Target: UTRA domain-containing protein (the sequence may be one domain of it): MREPTSSLQGEIRAFVLEKIVGGEWAPGARVPSETELVARFGTSRMTVHHALKALTAEGYLRRVKGLGTFVAPPRAHVLHARLTDVADEITERGGRHRTEVLDHDVRCASSTEAALFQLPPGERLLHARLLHFENDTPLQIEDRLIDPARVPGVEDLDPAAESYFAFLMGKVPYPAGRAVVRAVMPPMETRFLLRMGPEEPALEVERVTRAPDGAVLTVARLTYPGTRYVLSGEIAPPIGRGPDPVGDDE
Binder, the first parent sequence: MIEVDLDPIPGAPPNVFRARLTLPDGETRDYIAWLEDGEVKVYVPPDQDLADGLIALILVKKIFS

Predicted complex (target, then binder):
Amino acid sequence: MREPTSSLQGEIRAFVLEKIVGGEWAPGARVPSETELVARFGTSRMTVHHALKALTAEGYLRRVKGLGTFVAPPRAHVLHARLTDVADEITERGGRHRTEVLDHDVRCASSTEAALFQLPPGERLLHARLLHFENDTPLQIEDRLIDPARVPGVEDLDPAAESYFAFLMGKVPYPAGRAVVRAVMPPMETRFLLRMGPEEPALEVERVTRAPDGAVLTVARLTYPGTRYVLSGEIAPPIGRGPDPVGDDE
Amino acid sequence: MIEVDLDPIPGAPPNVFRARLTLPDGETRDYIAWLEDGEVKVYVPPDQDLADGLIALILVKKIFS
């Protein structure tokens, strides 16, 4: 985990960015002085100086000699996406989603599985393996481990009726985590389940979801035929863009 | 391999995170990400490539899927 000496600089950075992103400080607005920020955060002038200098180098701020530090001109973007699971993705594009449950059982973790959860060997985990279909064509295998001690009620969930994503989001506000995407050549069982050719690659997304205290709640591996799935997103208009001035935008 | 790590920021509201994107060449990009009204949002600094920011958003979204 990251250690505290950089955390005061990180706190100042987060404060400034929150004011910019939230719109309280519009492009061109004056940022509080180093003296004001020293007083606010109870820290050294050097710590504040480094935070503002880094933000300036990153393009969030602009220093004007003799006048102060200002919010940089509007070319920043806030990108956004709805939180959706594979069922939502399928139905949003007009497809029919269904789930086949291949495995759903609570059993003792292997040593490798326990290590993923930072648990003693032999602790119990919920194991789930789901095959998701779009219009009766397989699209995704979801391999999931869940710590049922951390997600009360999950052992009784019917994953054909309710997604683990929806259940988890209802139980744990603001989870943290990690996601890794890679191309893989999956084993024969996966190819059979997903109706893949022998040389067809898969897209694999591995993720770890953690509670705010750092404890691992769930680990998942999502496998998609590379010819049937794309990770994509949309770009929103840039933040800080003022009213459309005649003839000099865009 | 492309990776994102989503971590809480000490002292920030609990719905605000640092998103660290790791690119295939090992370079990293840090973004402010947050959850609001059933959406995930990522702030892309003016001096950074929008495509990298979009990749970070897509992967952060997958943490919750």

The structures and binding effects described here are all computed predictions; none has been measured.

### Mutant 1: K62I/S65Q

The binder with K62I/S65Q is predicted to underperform the parent sequence by a wide margin, so the parent sequence stays as it is. Both mutations sit at the end of the binder's helix and the loop just after it. In the parent sequence, K62 forms a salt bridge with target E89, hydrogen-bonds to target Y224 and Y229, and rests against L231, while its backbone bonds to R207. S65 offers only a backbone hydrogen bond to R207. The model cannot place the mutant reliably, so its new contacts can't be read. A likely reason is that isoleucine has no charge to pair with E89, though the two mutations are not separated here.

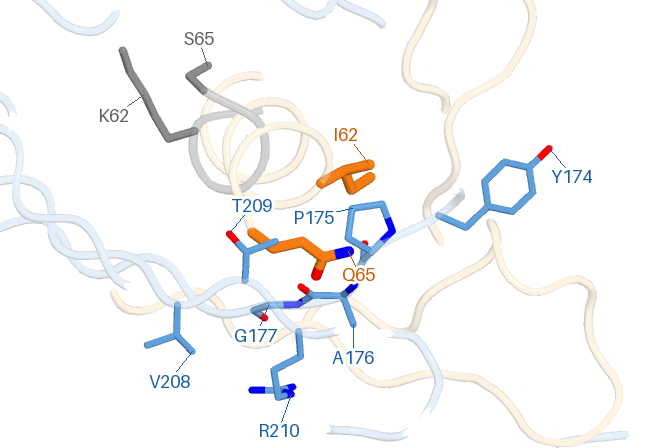
Close-up of K62I/S65Q laid onto the earlier design's pose, near target residues Y174 to G177 and V208 to R210, with the old side chains gray, the new ones orange and the target blue. The close-ups each come from a single predicted structure, whose polar contacts are dashed; the text goes by what most predictions agree on, which may be fewer bonds.

### Mutant 2: E3R/Y43L/P45A

As long as E3R/Y43L/P45A is included, the binder is predicted to outbind the parent sequence. It becomes the new parent sequence. E3, on the first strand, forms a salt bridge with target R178 and lies against V180. R3 still touches both residues, but now sets a positive charge near another positive charge. On the fourth strand, Y43 packs against target A76, and L43 makes only light contact with A76, H77 and V78. P45, in the loop that follows, has no steady partner, and A45 just grazes A76. Elsewhere, L54 gains contact with L79, and S65 with D85. These contacts don't explain the gain: the clearest change, at position 3, looks unfavorable on charge alone. The credit belongs to the three mutations together.

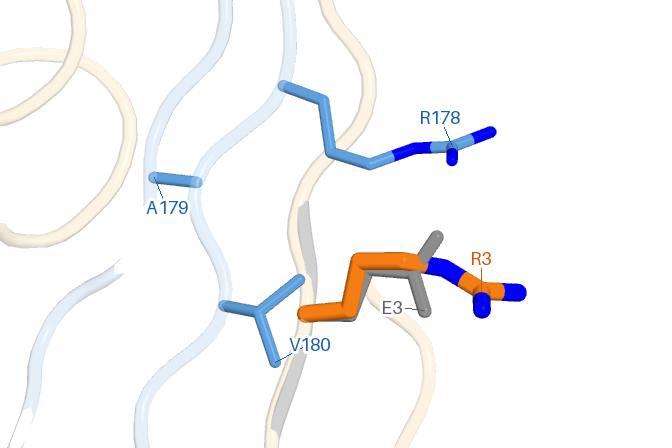
Close-up of E3R beside target residues R178, A179 and V180.

### Mutant 3: L50K/L59R/F64L

L50K/L59R/F64L, predicted call: far worse. The parent sequence is kept. All three positions are on the helix. L50 packs against target H77, L79 and I235, L59 against V181, and F64 fills a site formed by L83, F165, M169 and P175. The mutant has no trustworthy predicted placement, so there are no new contacts to compare. The probable problem is polarity, since lysine and arginine put charge where leucines had met mostly greasy target residues. F64L also trades an aromatic ring for a smaller side chain, and its share of the loss is unknown.

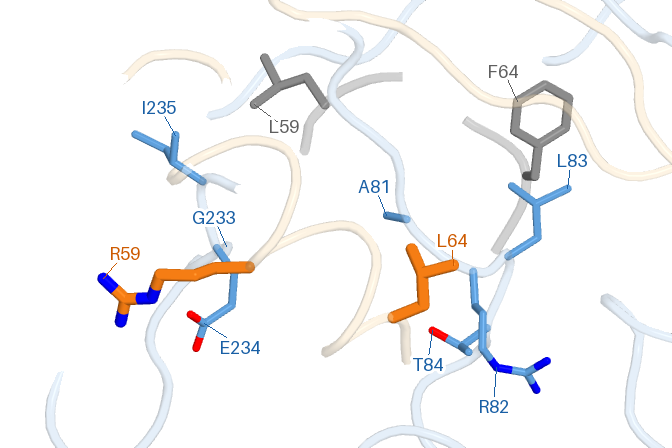
Close-up of F64L and L59R laid onto the earlier design's pose, near target residues A81 to T84 and G233 to I235.

### Mutant 4: L6Q/V42I/V44H

Variant L6Q/V42I/V44H is annotated, by prediction, as strongly affinity-lowering, and the parent sequence stands. This time the mutant's contacts can be read. Q6, on the first strand, keeps the backbone pairing with target G177 and adds a side-chain hydrogen bond to the backbone of P175. I42 and H44, on the fourth strand, keep their backbone pairings with L79 and H77, and H44 packs on both of those residues. L43 now rests on A76, and K61 gains a salt bridge with E89. In exchange, F17 loses A176, L50 loses H77 and I63 loses A179. Histidine is more polar than valine, which may suit the spot beside L79 poorly, but the contacts don't fully account for so large a drop.

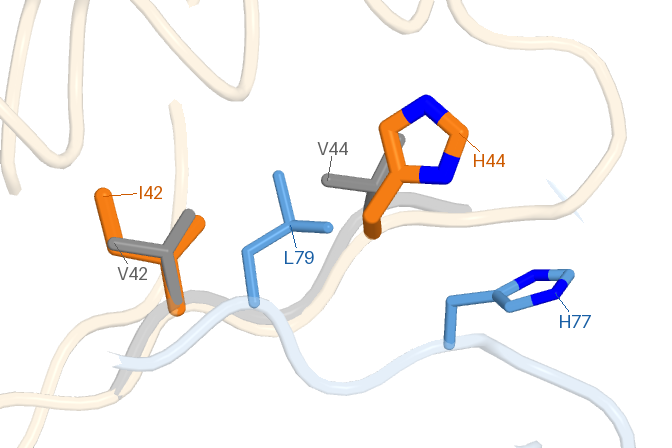
Close-up of V44H and V42I, with the old binder laid onto the new pose, beside target residues H77 and L79.

### Mutant 5: L43Y/L50E/I58R

Re: L43Y/L50E/I58R on this binder, it is predicted to bind the target much more loosely. The parent sequence remains in place. L43Y restores the tyrosine of the first sequence, at a position where leucine makes only light contact with target A76, H77 and V78. The other two mutations are on the helix, where L50 packs against H77, L79 and I235, and I58 against L231, S232 and G233. No dependable arrangement emerges for the mutant. The likeliest cause is the pair of charged side chains, E50 and R58, replacing greasy ones, although L43Y can't be ruled out as a contributor.

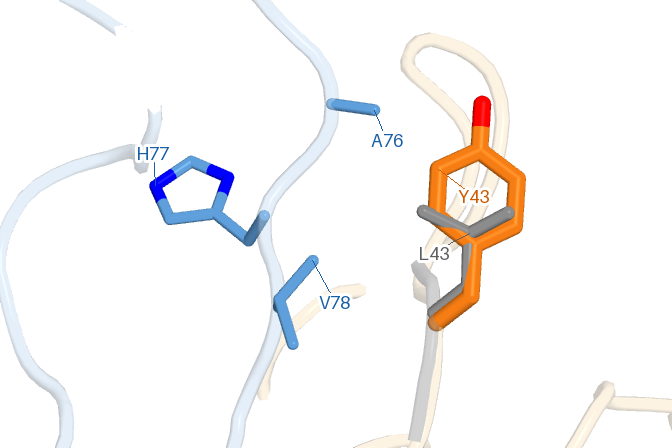
Close-up of L43Y laid onto the earlier design's pose, beside target residues A76, H77 and V78.

### Mutant 6: D5E/V44G/S65A

With D5E/V44G/S65A introduced, the predicted affinity of the binder for the target falls sharply, and the parent sequence is unchanged. D5, on the first strand, forms a salt bridge with target R178. V44, on the fourth strand, pairs through its backbone with H77 and packs its side chain on L79. S65 touches D85 and bonds through its backbone to R144 and R207. The model does not settle on a clear position for the mutant. D5E keeps the negative charge on a longer side chain, whereas V44G removes the side chain that covers L79. That lost packing may matter most, but nothing here isolates it.

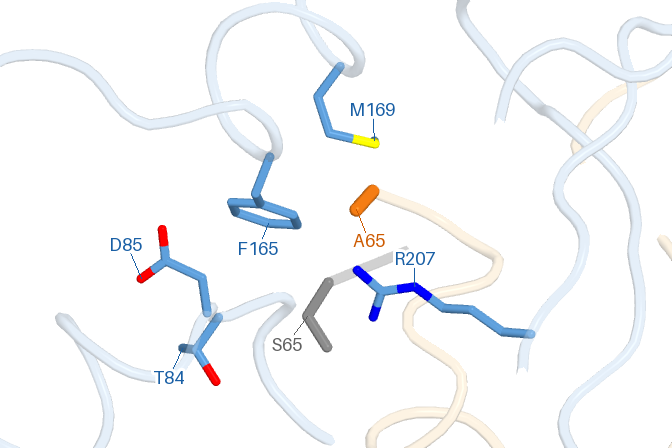
Close-up of S65A laid onto the earlier design's pose, near target residues T84, D85, F165, M169 and R207.

### Mutant 7: L6Q/F17Y/E39I

The binder with L6Q/F17Y/E39I is predicted to match the parent sequence, so it is not carried forward. Q6 keeps its backbone pairing with target G177. On the second strand, F17 packs against Y174, P175 and A176. Y17 still packs on P175 and A176, and its side chain hydrogen-bonds to the backbone of Y174 and P175. On the fourth strand, E39 gives up a hydrogen bond to H80 and contact with A81 and R82, while I39 packs on H80 instead. Tyrosine keeps an aromatic ring at position 17, which may be why the change is tolerated.

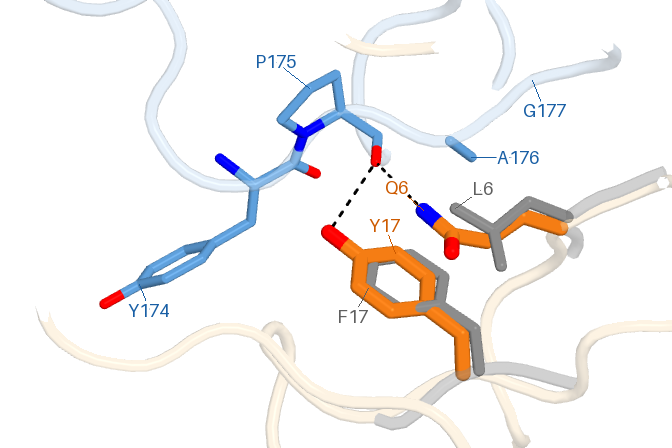
Close-up of F17Y and L6Q beside target residues Y174, P175, A176 and G177.

### Mutant 8: L6V/L54E

As long as L6V/L54E is included, the binder is predicted to underperform the parent sequence badly. The parent sequence holds. L6 contributes a backbone pairing with target G177, and valine is a similar, slightly smaller greasy residue. L54, on the helix, packs against L79, G233 and I235. The mutant's position at the interface is too uncertain to interpret. The more probable culprit is L54E, which places a negative charge where the parent sequence has a greasy contact.

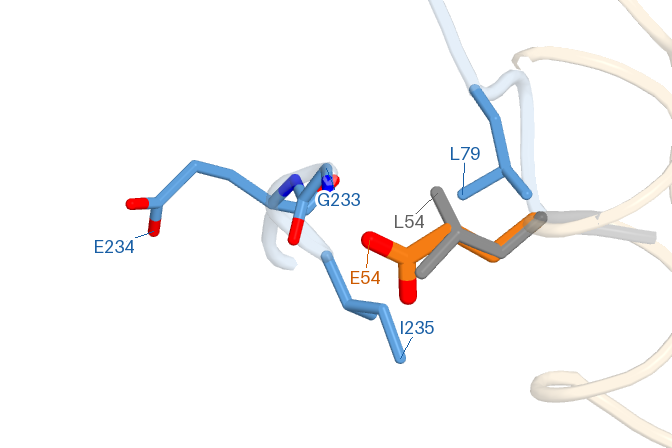
Close-up of L54E laid onto the earlier design's pose, near target residues L79, G233, E234 and I235.

### Mutant 9: R3E/F17H/L50P

R3E/F17H/L50P, predicted call: worse. The parent sequence stays. R3E restores the original glutamate, which touches target R178 and V180 but shows no salt bridge this time. H17 packs on Y174 and A176, and its side chain bonds to the backbone of P175. P50 keeps H77 and I235 but loses L79. L54 also loses L79, K61 loses T84 and S65 loses D85. New contacts form between W34 and target V21, and between L43 and target L17 and V21. Proline is smaller than leucine, which may explain the thinner packing around L79, but the three effects remain entangled.

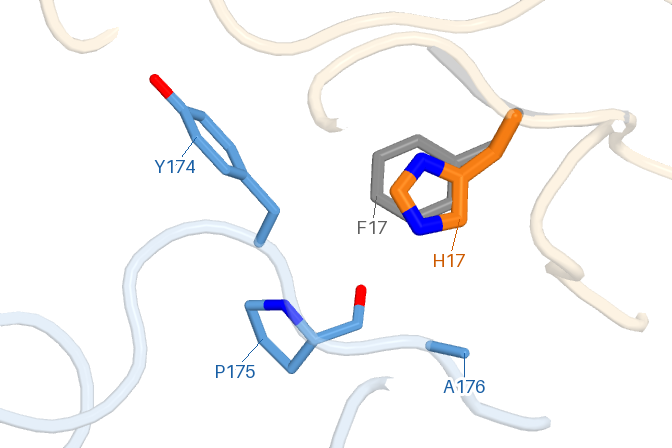
Close-up of F17H, with the old binder laid onto the new pose, beside target residues Y174, P175 and A176.

### Mutant 10: L35I/S65Q

Variant L35I/S65Q is annotated, by prediction, as affinity-preserving, and the parent sequence is retained. On the third strand, I35 packs on target Y174 just as L35 does. Q65 keeps the backbone bonds to R144 and R207, and its longer side chain hydrogen-bonds to E89 and to the backbone of T84 while touching T84 and D85. P14 loses its contact with Y174. Isoleucine and leucine are alike in size and greasiness, which fits the lack of change at position 35. The added bonds at position 65 bring no visible gain here.

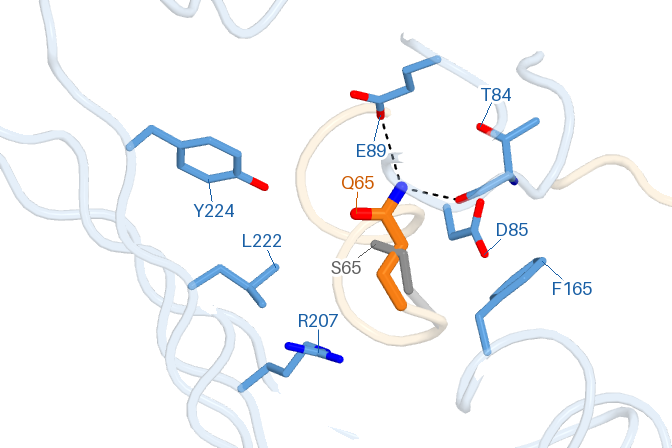
Close-up of S65Q near target residues T84, D85, E89, F165, R207, L222 and Y224.

### Mutant 11: L6Y/S65Q

Re: L6Y/S65Q on this binder, it is predicted to bind the target just like the parent sequence, which is therefore kept. Y6 preserves the backbone pairing with target G177 and adds packing on A176. Q65 makes the same contacts as in the previous mutant, including those to T84 and E89. Against this, V40 loses A81 and K61 loses T84. Position 6 may accept a larger side chain because its steady contribution comes from the backbone.

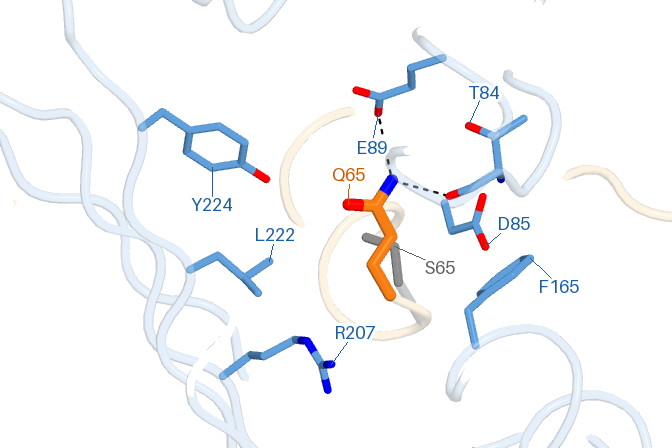
Close-up of S65Q, here paired with L6Y, near target residues T84, D85, E89, F165, R207, L222 and Y224.

### Mutant 12: D5I/F17I

With D5I/F17I introduced, the predicted affinity of the binder for the target drops steeply. The parent sequence is not replaced. D5 holds its salt bridge with target R178, and F17 packs its ring on Y174, P175 and A176. The mutant can't be positioned with any certainty. Isoleucine has neither the charge to answer R178 nor an aromatic ring for the Y174 site, so either mutation, or both, could be to blame.

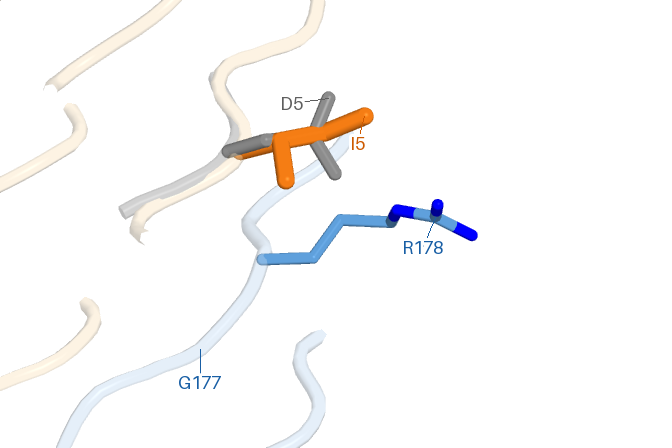
Close-up of D5I laid onto the earlier design's pose, beside target residues G177 and R178.

### Mutant 13: D5N/L6K/V42H

The binder with D5N/L6K/V42H is predicted to underperform the parent sequence by a large margin, so nothing is carried forward. D5N and L6K are neighbors on the first strand, where D5 pairs with target R178 and L6 bonds through its backbone to G177. V42, on the fourth strand, bonds through its backbone to L79. Once more, the predicted placement is too unclear to show new contacts. Asparagine is close to aspartate in size but uncharged, so the lost attraction to R178 is a reasonable suspect, with the lysine and histidine as possible contributors.

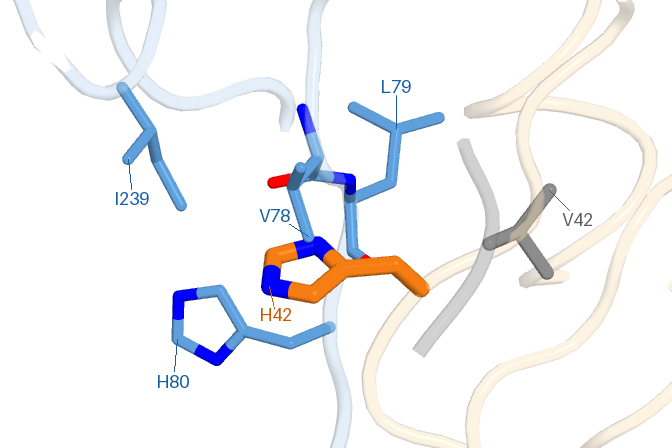
Close-up of V42H laid onto the earlier design's pose, near target residues V78, L79, H80 and I239.

### Mutant 14: F17W/V42L

As long as F17W/V42L is included, the binder is predicted to underperform the parent sequence, which stays in use. W17 still packs on target Y174, and its side chain hydrogen-bonds to the backbone of P175, but the packing on P175 and A176 is gone. L42 keeps the backbone pairing with L79. V40 loses A81, and S65 loses D85. Tryptophan is aromatic but larger than phenylalanine, and may fit this site less well. The effect of V42L is not separated.

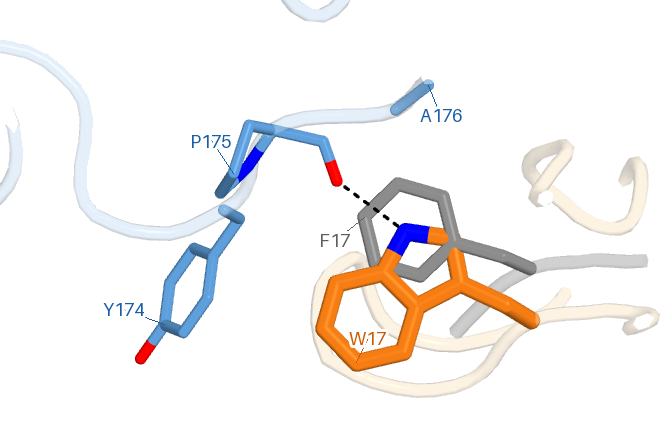
Close-up of F17W beside target residues Y174, P175 and A176.

### Mutant 15: I32T/S65Q

I32T/S65Q, predicted call: better. This mutant becomes the new parent sequence. Position 32, on the third strand, has no steady target contact as either isoleucine or threonine. Q65 hydrogen-bonds through its side chain to target E89 and the backbone of T84, packs on T84 and D85, and keeps the backbone bonds to R144 and R207. Those contacts also appear in mutants 10 and 11, where binding is predicted to hold level. The interface therefore doesn't show why this pairing does better, and the role of I32T remains open.

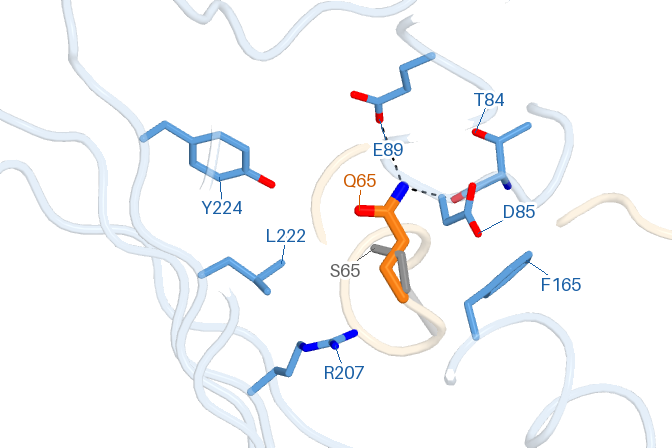
Close-up of S65Q, here paired with I32T, near target residues T84, D85, E89, F165, R207, L222 and Y224.

### Mutant 16: P14N/L50M/L59Y

Variant P14N/L50M/L59Y is annotated, by prediction, as strongly affinity-lowering, and the parent sequence is kept. N14, in a loop, packs on target Y174 as P14 did. On the helix, M50 holds H77 and L79 but loses V21 and I235. Y59 reaches A179 and V180 as well as V181. Meanwhile I2 loses its backbone pairing with V181, and F17 loses P175 and A176. The larger tyrosine may crowd its surroundings, but the mutations arrive together and this remains a guess.

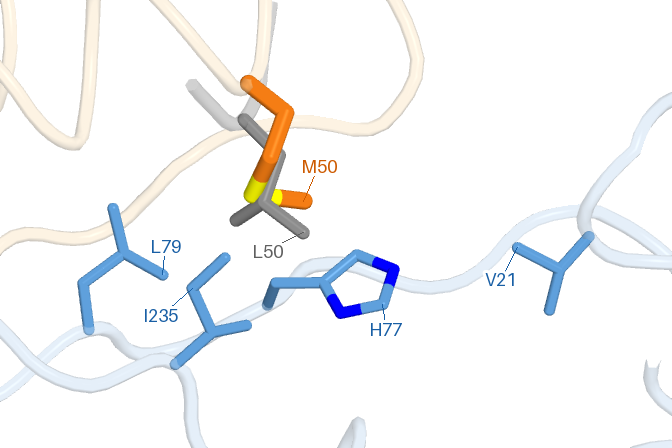
Close-up of L50M near target residues V21, H77, L79 and I235.

### The final sequence

The best design is mutant 15, which carries E3R, I32T, Y43L, P45A and S65Q relative to the first sequence. It is predicted to bind far better than that starting point.

Final binder: MIRVDLDPIPGAPPNVFRARLTLPDGETRDYTAWLEDGEVKVLVAPDQDLADGLIALILVKKIFQ

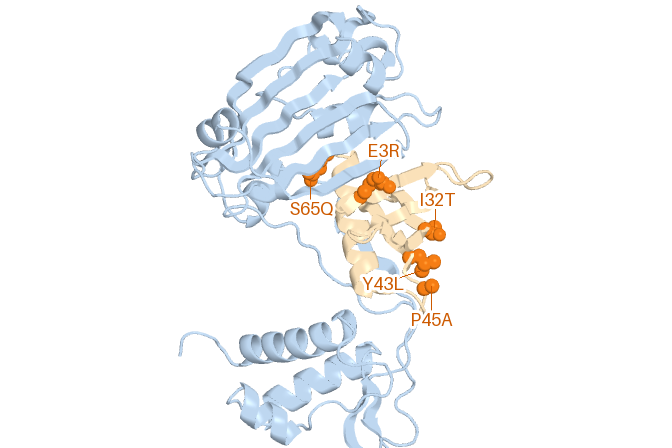
The whole final complex, with the target pale blue, the binder pale orange, and the side chains that differ from the start shown as orange spheres.

### What this target wants from a binder

The predictions favor two binder strands that pair with the target through their backbones: the first along G177, A179 and V181, the fourth along H77, L79, A81 and L83. Position 6 seems flexible, since Q and Y each appear in a mutant that holds level. Position 44 looks stricter, as both H and G appear only in large losses.

Charge should match at two places. D5 faces target R178, and every mutant that changes it, to E, I or N, is predicted to do far worse. K62 faces E89 and two tyrosines, and its one replacement, isoleucine, also comes with a large loss. Each of these mutants carries other mutations, so the evidence is suggestive rather than clean.

The helix needs greasy side chains at L50, L54, I58 and L59, and an aromatic one at F64 is the safest choice. Charged replacements at the first four appear only in large predicted losses. Position 50 is especially unforgiving: K, E, P and M all feature in weaker mutants.

Position 17 favors a phenylalanine or tyrosine against Y174, P175 and A176. Mutants with H, W or I there are weaker. Glutamine at 65 is a reasonable choice: it adds polar contacts with T84 and E89, and the one loss that includes it also removes K62.

Avoid placing charge on the greasy helix face, and avoid giving up the charges opposite R178 and E89. Treat R3, T32, L43 and A45 as useful parts of winning combinations, since their individual effects are unresolved.